Target nucleotidyltransferase: MEILLSALELIKNSSQELKSRFHLQSIGVFGSSARGEEDSDSDVDVLVEFEEGYVTFDNYADLMFHLEDLTGRKVDLATPDALHPRLKDRILEETVYA

Starting antibody Fv: VH: EVQLVQSGAEVKKPGASVKVSCKASGYTFTDYADHWVRQAPGQGLEWIGGIVPGIGRTKYRQKFQGRVTMTADTSTSTVYMELSSLRSEDTAVYYCARFGFYFGPGSYSDERFVWGQGTLVTVSS VL: DVQVTQSPSSLSASVGDRVTITCRSSQSLQGFFGRNYLSWYLHKPGKAPQLLIYEASNRASGVPDRFSGSGSGTDFTLTISSLQPEDFATYYCMQDRNFSATFGQGTKVEIK

Backbone model:
């Protein structure tokens, strides 16, 4: 059986494992995926907050690859403190958390 | 001083393999991804693939999938690219480079862009 | 896969001319923070590629101010305001979004 799940649904289904393995306080989707406008070629815009002490290049990279494996899509992975100040409020408001 | 220093030129026969090394110095090796790019005679620059040294994850251009293997040795700060089943069209200068894939908003400097000196690989009968 | 296409593939110009090279991406190269994952390189035979412009519009250290980059999203431009003898070379745009890279096919700038 072939079931096409959205990136948000795939992430939600794995959210407890993701939070445990990658030490996340939160994980959510924004952009076209959050607005229901995604297609199979769209990048997935993911917002994560890491637990203190786990903001490392290796953890960030490992999570990014894992999400690409999980979704089959290219992933843009951001943290709230890395968002451009002008965009931050809008992105936080539109993010659908898993 | 940030540097990427590559191993010397190689001459190979068709069907053989080549392994080119790239030693990094002057920075924290595991904070960056590394890439390999080649240029065959008369051709443009072509990305081969990249590696995240700290976790060993790789991405390869589809054309090279199955023939290329990239590895890293974090104890010597060295990245390797091995290309197998060599053909004459694999004759090229191979570059290692540091660019792209980076973490956080403060990494806007051109300092993250570093290129090795290039390694000529010649595949001939 | 992200494709990037340069135009023109070659051009002839004289010292002092203004030169414009374009790069078009099949997908947006603009990510979070307003960053555009596009760079411009100058390449001469026997030398490693030389970074000219990074993140679409930032001039790399030591690059003369006659080089400028502009554009965002899918359409990008490299401009050389007044060609010098050392500027006759092949120019490449490169996208490096999402831990991958694609080079344009190159633009050879030749002396008229």
């Amino acid at each position: 059986m072939e079931i096409l799940l959205s990136a948000l649904e795939l992430i939600k289904n794995s959210s407890q494992e993701l939070k445990s393995r990658f030490h996340l306080q939160s994980i959510g989707v924004f952009g076209s995926s959050a607005r229901g406008e995604e297609d199979s070629d769209s990048d997935v815009d993911v917002l994560v907050e890491f637990e203190e002490g786990y903001v490392t290049f290796d953890n960030y990279a490992d999570l990014m690859f894992h999400l690409e494996d999980l979704t089959g899509r290219k992933v843009d992975l951001a943290t709230p403190d890395a968002l451009h100040p002008r965009l931050k409020d809008r992105i936080l408001e539109e993010t659908v958390y898993a | 001083e940030v540097q990427l220093v590559q191993s010397g030129a190689e001459v190979k026969k068709p069907g053989a393999s080549v392994k080119v090394s790239c030693k990094a110095s002057g920075y924290t090796f595991t904070d960056y991804a590394d890439h390999w790019v080649r240029q065959a005679p008369g051709q443009g620059l072509e990305w081969i693939g990249g590696i995240v040294p700290g976790i060993g994850r790789t991405k390869y251009r589809q054309k090279f999938q199955g023939r290329v293997t990239m590895t890293a040795d974090t104890s010597t700060s060295t990245v390797y690219m091995e290309l197998s089943s060599l053909r004459s069209e694999d004759t090229a200068v191979y570059y290692c480079a540091r660019f792209g894939f980076y973490f956080g908003p403060g990494s806007y400097s051109d300092e993250r862009f570093v290129w090795g000196q290039g390694t000529l690989v010649t595949v001939s009968s | 896969d992200v494709q990037v296409t340069q135009s023109p593939s070659s051009l002839s110009a004289s010292v002092g001319d203004r030169v414009t090279i374009t790069c078009r991406s099949s997908q947006s190269l603009q990510g979070f923070f307003g960053r555009n994952y596009l760079s411009w390189y100058l390449h001469k035979p026997g030398k490693a590629p030389q970074l000219l412009i990074y993140e679409a519009s930032n001039r790399a250290s030591g690059v003369p101010d006659r080089f400028s980059g502009s554009g965002s999203g899918t359409d990008f431009t490299l401009t050389i305001s007044s060609l010098q003898p050392e500027d006759f070379a092949t120019y490449y745009c490169m996208q490096d979004r999402n831990f991958s890279a694609t080079f344009g096919q190159g633009t050879k700038v030749e002396i008229k």

The site has a hydrophobic helical face (F57, Y60, A61, M64, F65) bordered by acidic D58, D62, E68 and D69. Beside it, strands present D43, K74 and D76, with a further nonpolar patch around F30, A78 and L83. VH covers the helical face, while VL mostly takes the strands and the patch. Binder residues carry VH or VL, unprefixed residues are the target's, and numbering is sequential along each chain. All structures and effects on binding here come from computation, not experiment.

Round 1. If VH V52→L/VH R57→P is made, binding is likely to be far poorer than for the starting parent. In the parent, VH V52 rests on F57 and F65, and VH R57 lies against F65 while pairing with D69. The variant cannot be placed reliably. Proline removes the charge and may distort CDR-H2, but the bulkier leucine could also contribute.

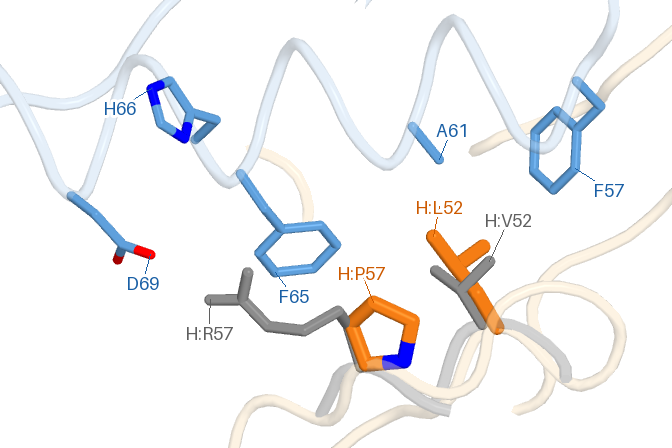
VH V52→L/VH R57→P laid onto the parent's pose near F57, F65 and D69, with old side chains gray, new ones orange and target residues blue. In every panel, a dashed line is a polar contact in that particular model; only those that persist from model to model count as bonds in the text.

Round 2. In silico, the VH R57→Y variant's affinity falls far below the parent's. No trustworthy pose emerges. Tyrosine could in principle stack on F65, but it cannot form a salt bridge with D69, which suggests that the charge matters.

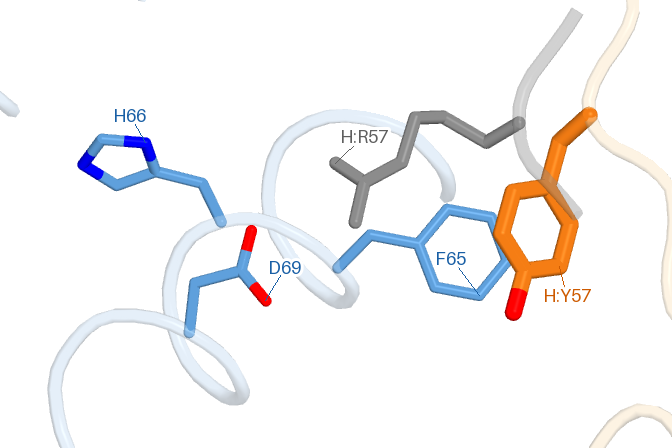
VH R57→Y with target F65, H66 and D69.

Round 3. With VH Y32→I/VH I55→K, the binder is predicted to grip the target much less well. The parent's VH Y32 only grazes F57, whereas VH I55 nestles among D58, A61, D62 and F65. Losing that packing is a plausible cause, though the variant has no dependable pose to check.

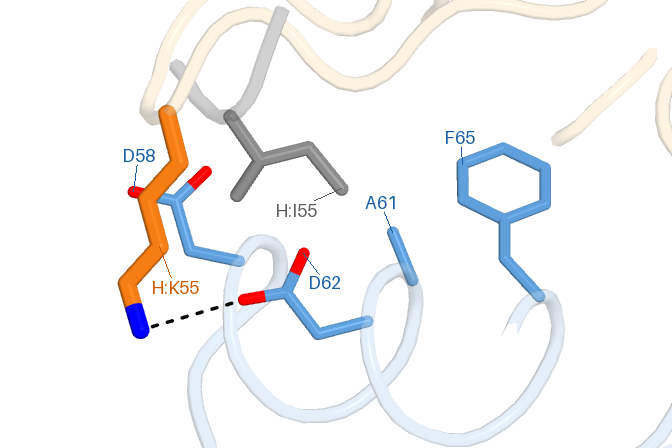
VH I55→K with target D58, A61, D62 and F65.

Round 4. VL F33→A/VL N98→R, placed in the parent, shifts predicted binding favorably. In CDR-L3, VL N98 packs against K74 and hydrogen-bonds to D76; the arginine instead forms salt bridges with D43 and D76. In CDR-L1, alanine gives up most of the packing on A82 and L83, while VL F32 trades L77 for L83. The new charge pairing probably outweighs both the lost bulk and a closer approach of VH K59 to the like-charged K74, though neither mutation is tested alone. Both are carried forward.

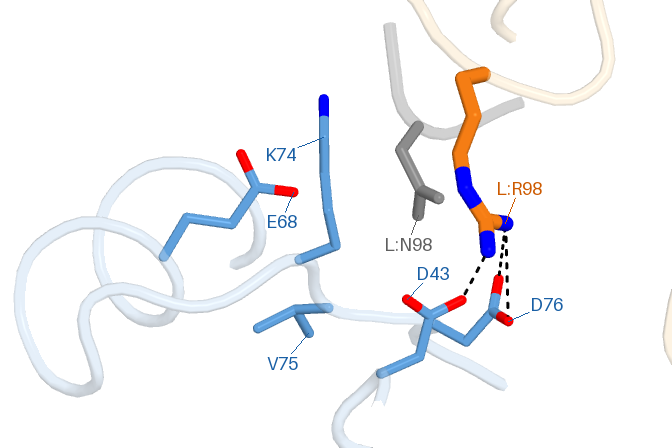
VL N98→R with target D43, K74 and D76.

Round 5. If VL A33→L/VL R98→N is made, binding is likely to be poorer. Leucine restores packing on L83, but asparagine exchanges the D43 and D76 salt bridges for contact with K74 and a hydrogen bond to the backbone of target V75. The added packing apparently cannot make up for the missing charge.

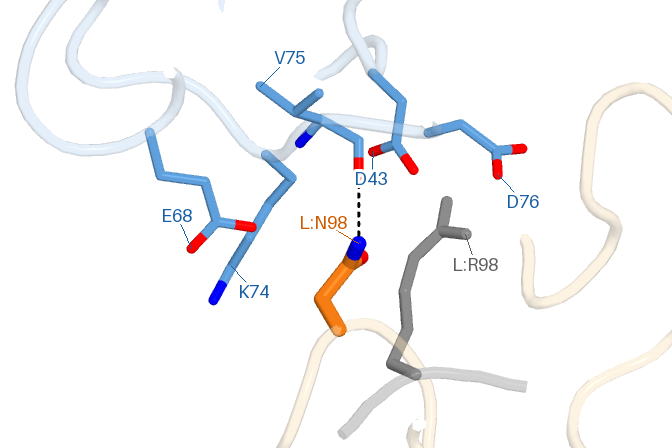
VL R98→N with target D43, K74, V75 and D76.

Round 6. In silico, the VL G31→N variant's affinity improves over the parent's. Glycine makes no lasting contact here, and asparagine just brushes D76. Elsewhere, VL Q27 gains a hydrogen bond to K74, and VH K59 no longer sits close to that lysine. The benefit may therefore be indirect, through the way CDR-L1 settles. This variant becomes the parent.

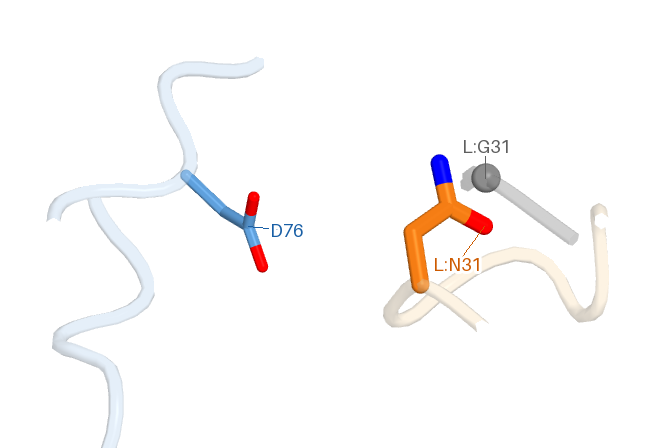
VL G31→N beside target D76.

Round 7. With VH Y32→M/VH I55→R/VL R98→K, the modelled grip is far weaker. VH R55 and VH R57 both pair with D62, but VH R55 lacks the isoleucine's packing on A61 and F65, and VH R57 nears the like-charged R21. VH F101 also loses F65. VL K98 holds D43 without D76, and VH M32 still only grazes F57. New salt bridges seem a poor exchange for these losses.

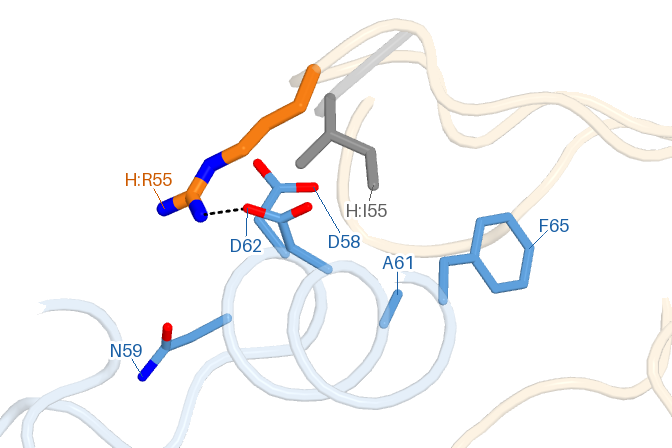
VH I55→R with target D58, A61, D62 and F65.

Round 8. VH Y32→F/VL F32→I, placed in the parent, shifts computed binding sharply for the worse. VH position 32 stays marginal to F57. VL I32 keeps L83 and I91 but loses the ring's contacts with F30, D76 and A78. The pose moves, taking VH V52 and VH I55 off F65 and parting VL R98 from D76. The VL ring may anchor the whole Fv, although its effect is not isolated.

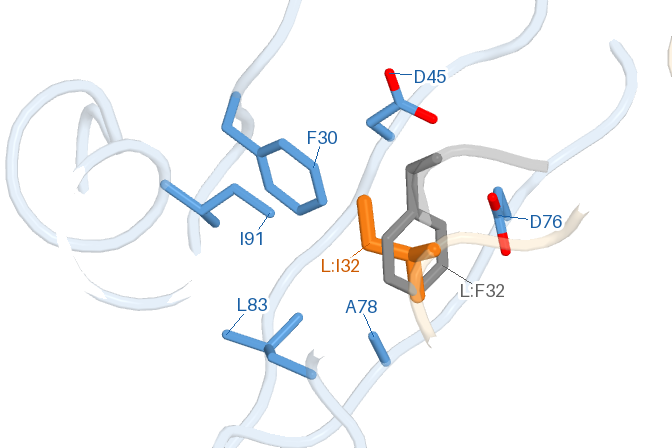
VL F32→I with target F30, D76, A78, L83 and I91.

Round 9. If VH G54→R is made, binding is likely to be much poorer. The glycine lies at the edge of D58, so arginine might seem a natural partner, yet the variant yields no reliable pose. This CDR-H2 turn may lack room for a side chain, or need backbone angles that favor glycine.

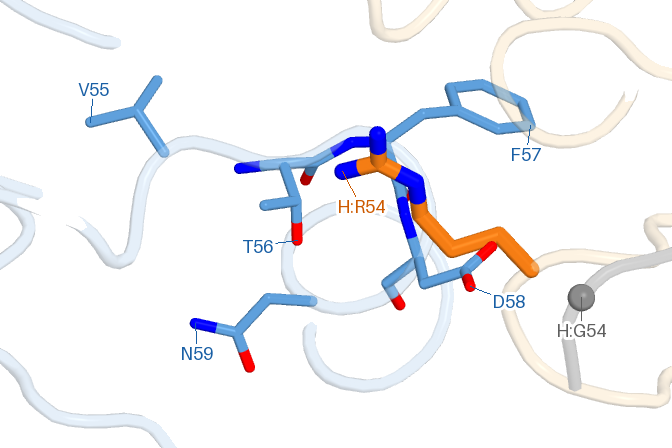
VH G54→R laid onto the parent's pose near target F57, D58 and N59.

Round 10. In silico, the affinity of the VH D34→M/VH F101→L/VL A33→M variant rises above the parent's. VL M33 packs against L83 and L87, where alanine only skims L87. In CDR-H3, VH L101 gives up Y60 but retains F57, A61, M64 and F65. VH position 34 has no persistent target contact either way, so any effect is presumably internal to the Fv. Fuller coverage of the leucine patch is a plausible gain, but the credit cannot be divided. All three mutations enter the parent.

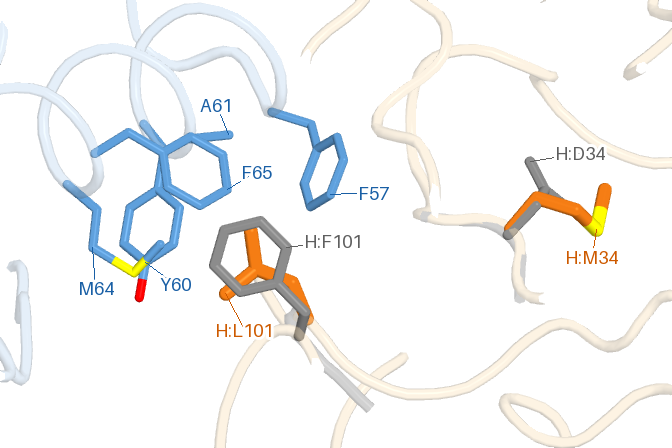
VH F101→L/VH D34→M with target F57, Y60, A61, M64 and F65.

Round 11. With VH A33→S/VH I55→V, the binder is expected to hold the target less well. Serine, like alanine, hardly reaches F57. Valine keeps D58 and D62 but, a carbon shorter than isoleucine, misses A61 and F65. That lost nonpolar contact is the likelier cause.

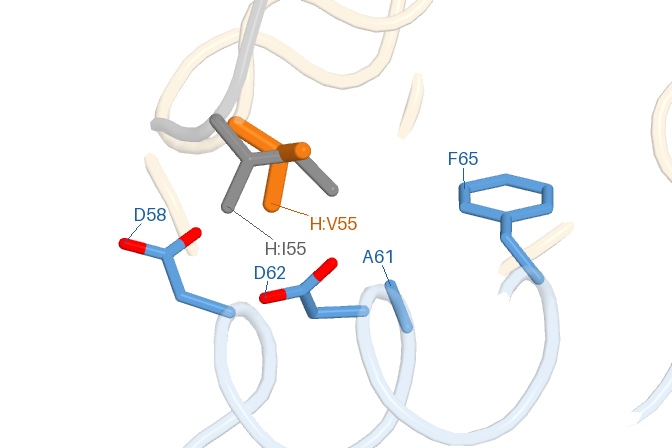
VH I55→V with target D58, A61, D62 and F65.

Round 12. Placing VH R57→E/VL R97→Y in the parent gives a large unfavorable shift in predicted binding. Glutamate stays on F65 but cannot pair with D69. Tyrosine replaces the VL R97 salt bridges to D43 and D76 with hydrogen bonds. Both mutations remove positive charge facing acidic residues, and a new bridge from VL R98 to E68 evidently does not compensate.

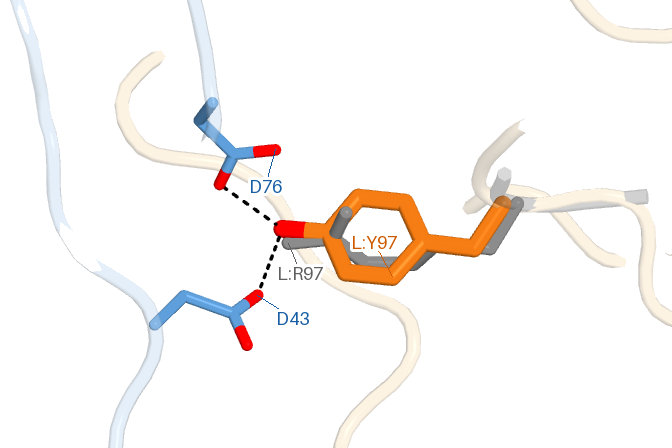
VL R97→Y with target D43 and D76.

Round 13. If VH G54→H is made, binding is likely to be weaker. Histidine packs against D58 and hydrogen-bonds to it, where glycine makes only glancing contact. The contacts do not explain the decline; strain in the turn would fit both this and the arginine result.

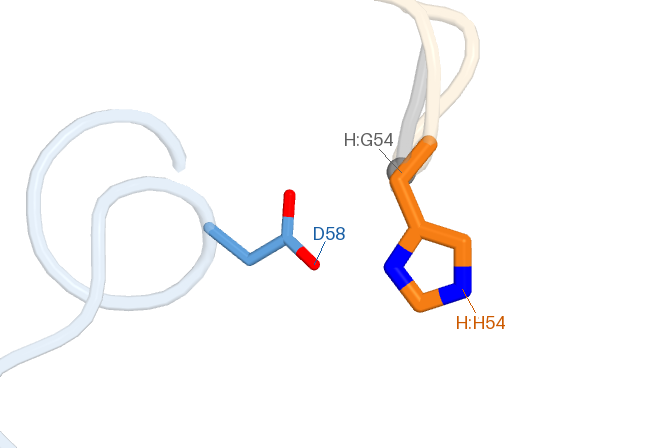
VH G54→H beside target D58.

Round 14. In silico, the VH L101→F/VH Y108→R/VL R98→N variant's affinity declines relative to the parent's. Phenylalanine regains Y60, VL F32 picks up D45, and VH R108 loses the tyrosine's light touch on A82. VL N98 keeps K74 and hydrogen-bonds to D43, but the salt bridges and the bond to the target V75 backbone disappear. As in round 5, the lost arginine is the leading suspect.

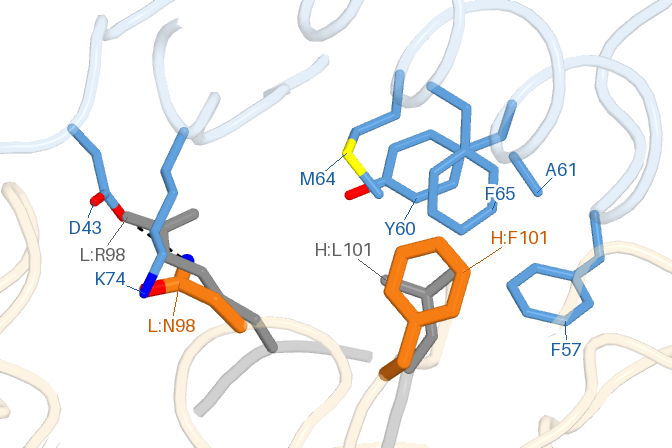
VH L101→F/VL R98→N with target D43, F57, Y60, F65 and K74.

Round 15. With VH G54→Q/VL R97→Y, the predicted grip is much worse. Glutamine adds packing on D58. Tyrosine lies against D76 and hydrogen-bonds to it, but the salt bridges to D43 and D76 are gone, and VL R98 now sits near the positive K74. Lost charge pairing and a disturbed VH turn may both contribute.

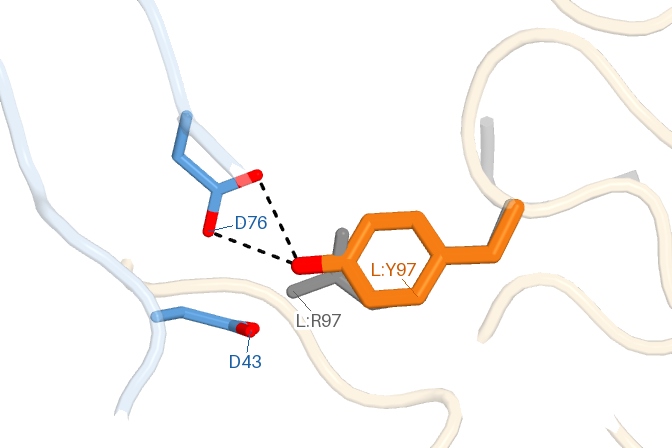
VL R97→Y beside target D43 and D76.

Round 16. VH G54→D/VH L101→I/VL R97→T, placed in the parent, shifts modelled binding strongly for the worse. Aspartate brings like charge against D58, isoleucine retains only a faint touch on F57, and threonine reaches neither D43 nor D76. VL F32 loses I91, and VL M33 leaves L83 and L87. VH K59 gains F65 and E68, and VL D1 pairs with K74, apparently too little to offset such widespread losses.

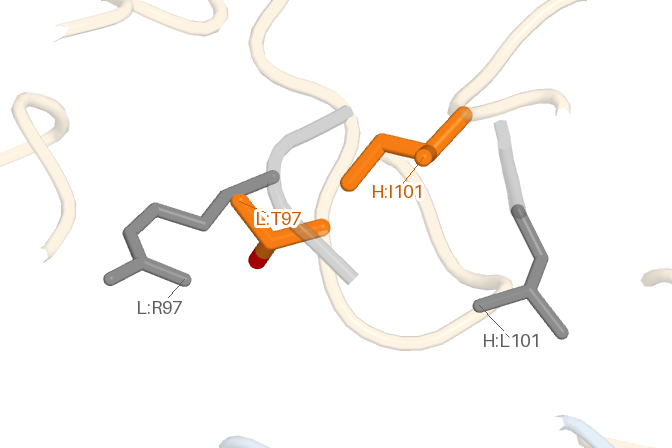
VH L101→I/VL R97→T, with the parent laid onto the new pose and no target residue near enough to draw.

Round 17. If VH D31→M/VH R57→V/VL R98→Q is made, binding is likely to be far poorer. VH position 31 remains at the fringe of F57. Valine keeps F65 without the D69 bridge, glutamine is left just brushing K74, and the pose moves. Losing charge pairs on both chains probably accounts for the drop.

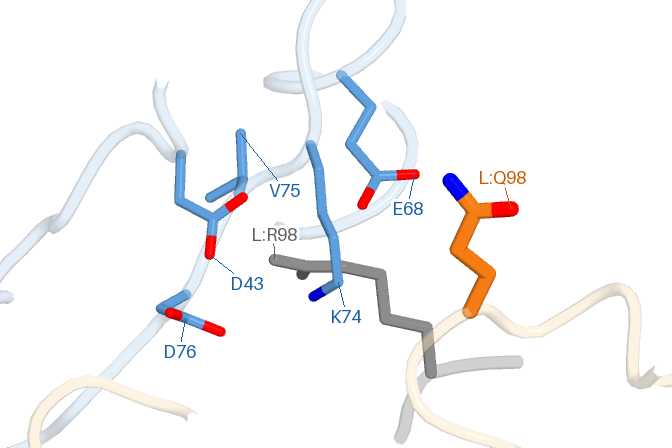
VL R98→Q with target D43, K74, V75 and D76.

Round 18. In silico, the VH R57→D variant's affinity drops steeply from the parent's. Aspartate still touches F65, but loses the D69 bridge and lies near the like-charged D62. Added packing of VH K59 on F65 and VH L101 on Y60 does not rescue it. A need for positive charge would fit every replacement tried at this position.

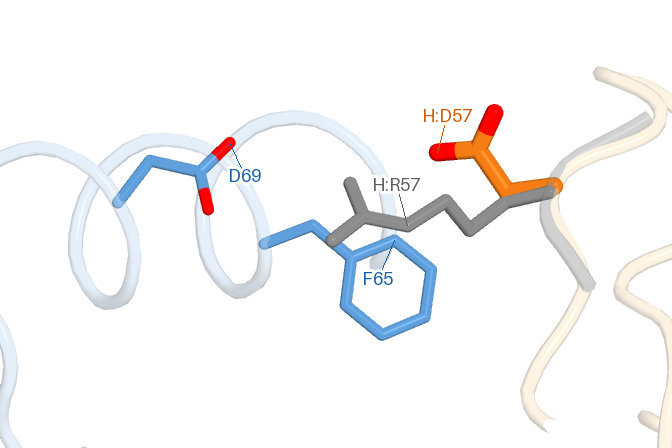
VH R57→D with target F65 and D69.

The best design is the parent from round 10, predicted to bind far better than the start, with a confidently modelled interface. Relative to the start, it carries VH D34→M/VH F101→L/VL G31→N/VL F33→M/VL N98→R.

Its sequence: VH: EVQLVQSGAEVKKPGASVKVSCKASGYTFTDYAMHWVRQAPGQGLEWIGGIVPGIGRTKYRQKFQGRVTMTADTSTSTVYMELSSLRSEDTAVYYCARFGLYFGPGSYSDERFVWGQGTLVTVSS VL: DVQVTQSPSSLSASVGDRVTITCRSSQSLQNFMGRNYLSWYLHKPGKAPQLLIYEASNRASGVPDRFSGSGSGTDFTLTISSLQPEDFATYYCMQDRRFSATFGQGTKVEIK

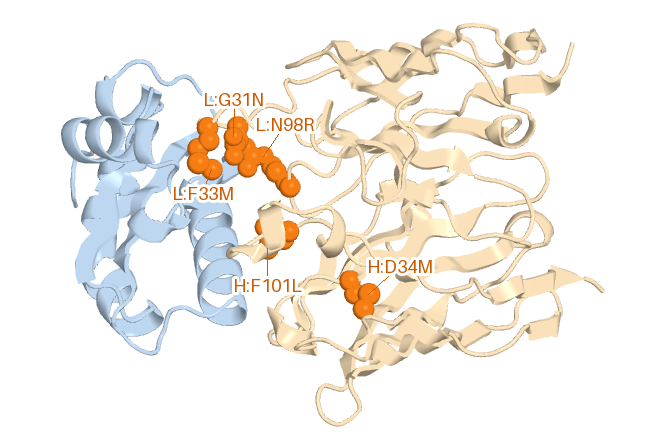
The whole final complex, with the target pale blue, the binder pale orange and side chains that differ from the start as orange spheres.

Against this target, the predictions favor nonpolar packing flanked by arginines that meet its aspartates. VH R57 pairs with D69, while VL R97 and VL R98 share D43 and D76. The helical face takes hydrophobic side chains at VH V52, VH I55, VH F103 and VL F99, with leucine or phenylalanine at VH position 101. The patch around L83 suits an aromatic VL F32 and a flexible, nonpolar VL M33. Nearby, VL N31 helps, perhaps by letting VL Q27 reach K74.

The predictions disfavor neutral or acidic replacements for those arginines, the side chains tried in place of VH G54, and shorter or charged residues at VH I55. Variants with isoleucine at VL position 32 or VH position 101 also fare poorly. The preferences for VH G54, VH R57 and VL N31 rest on single mutations; the others are inferred from combined mutations or from contacts alone.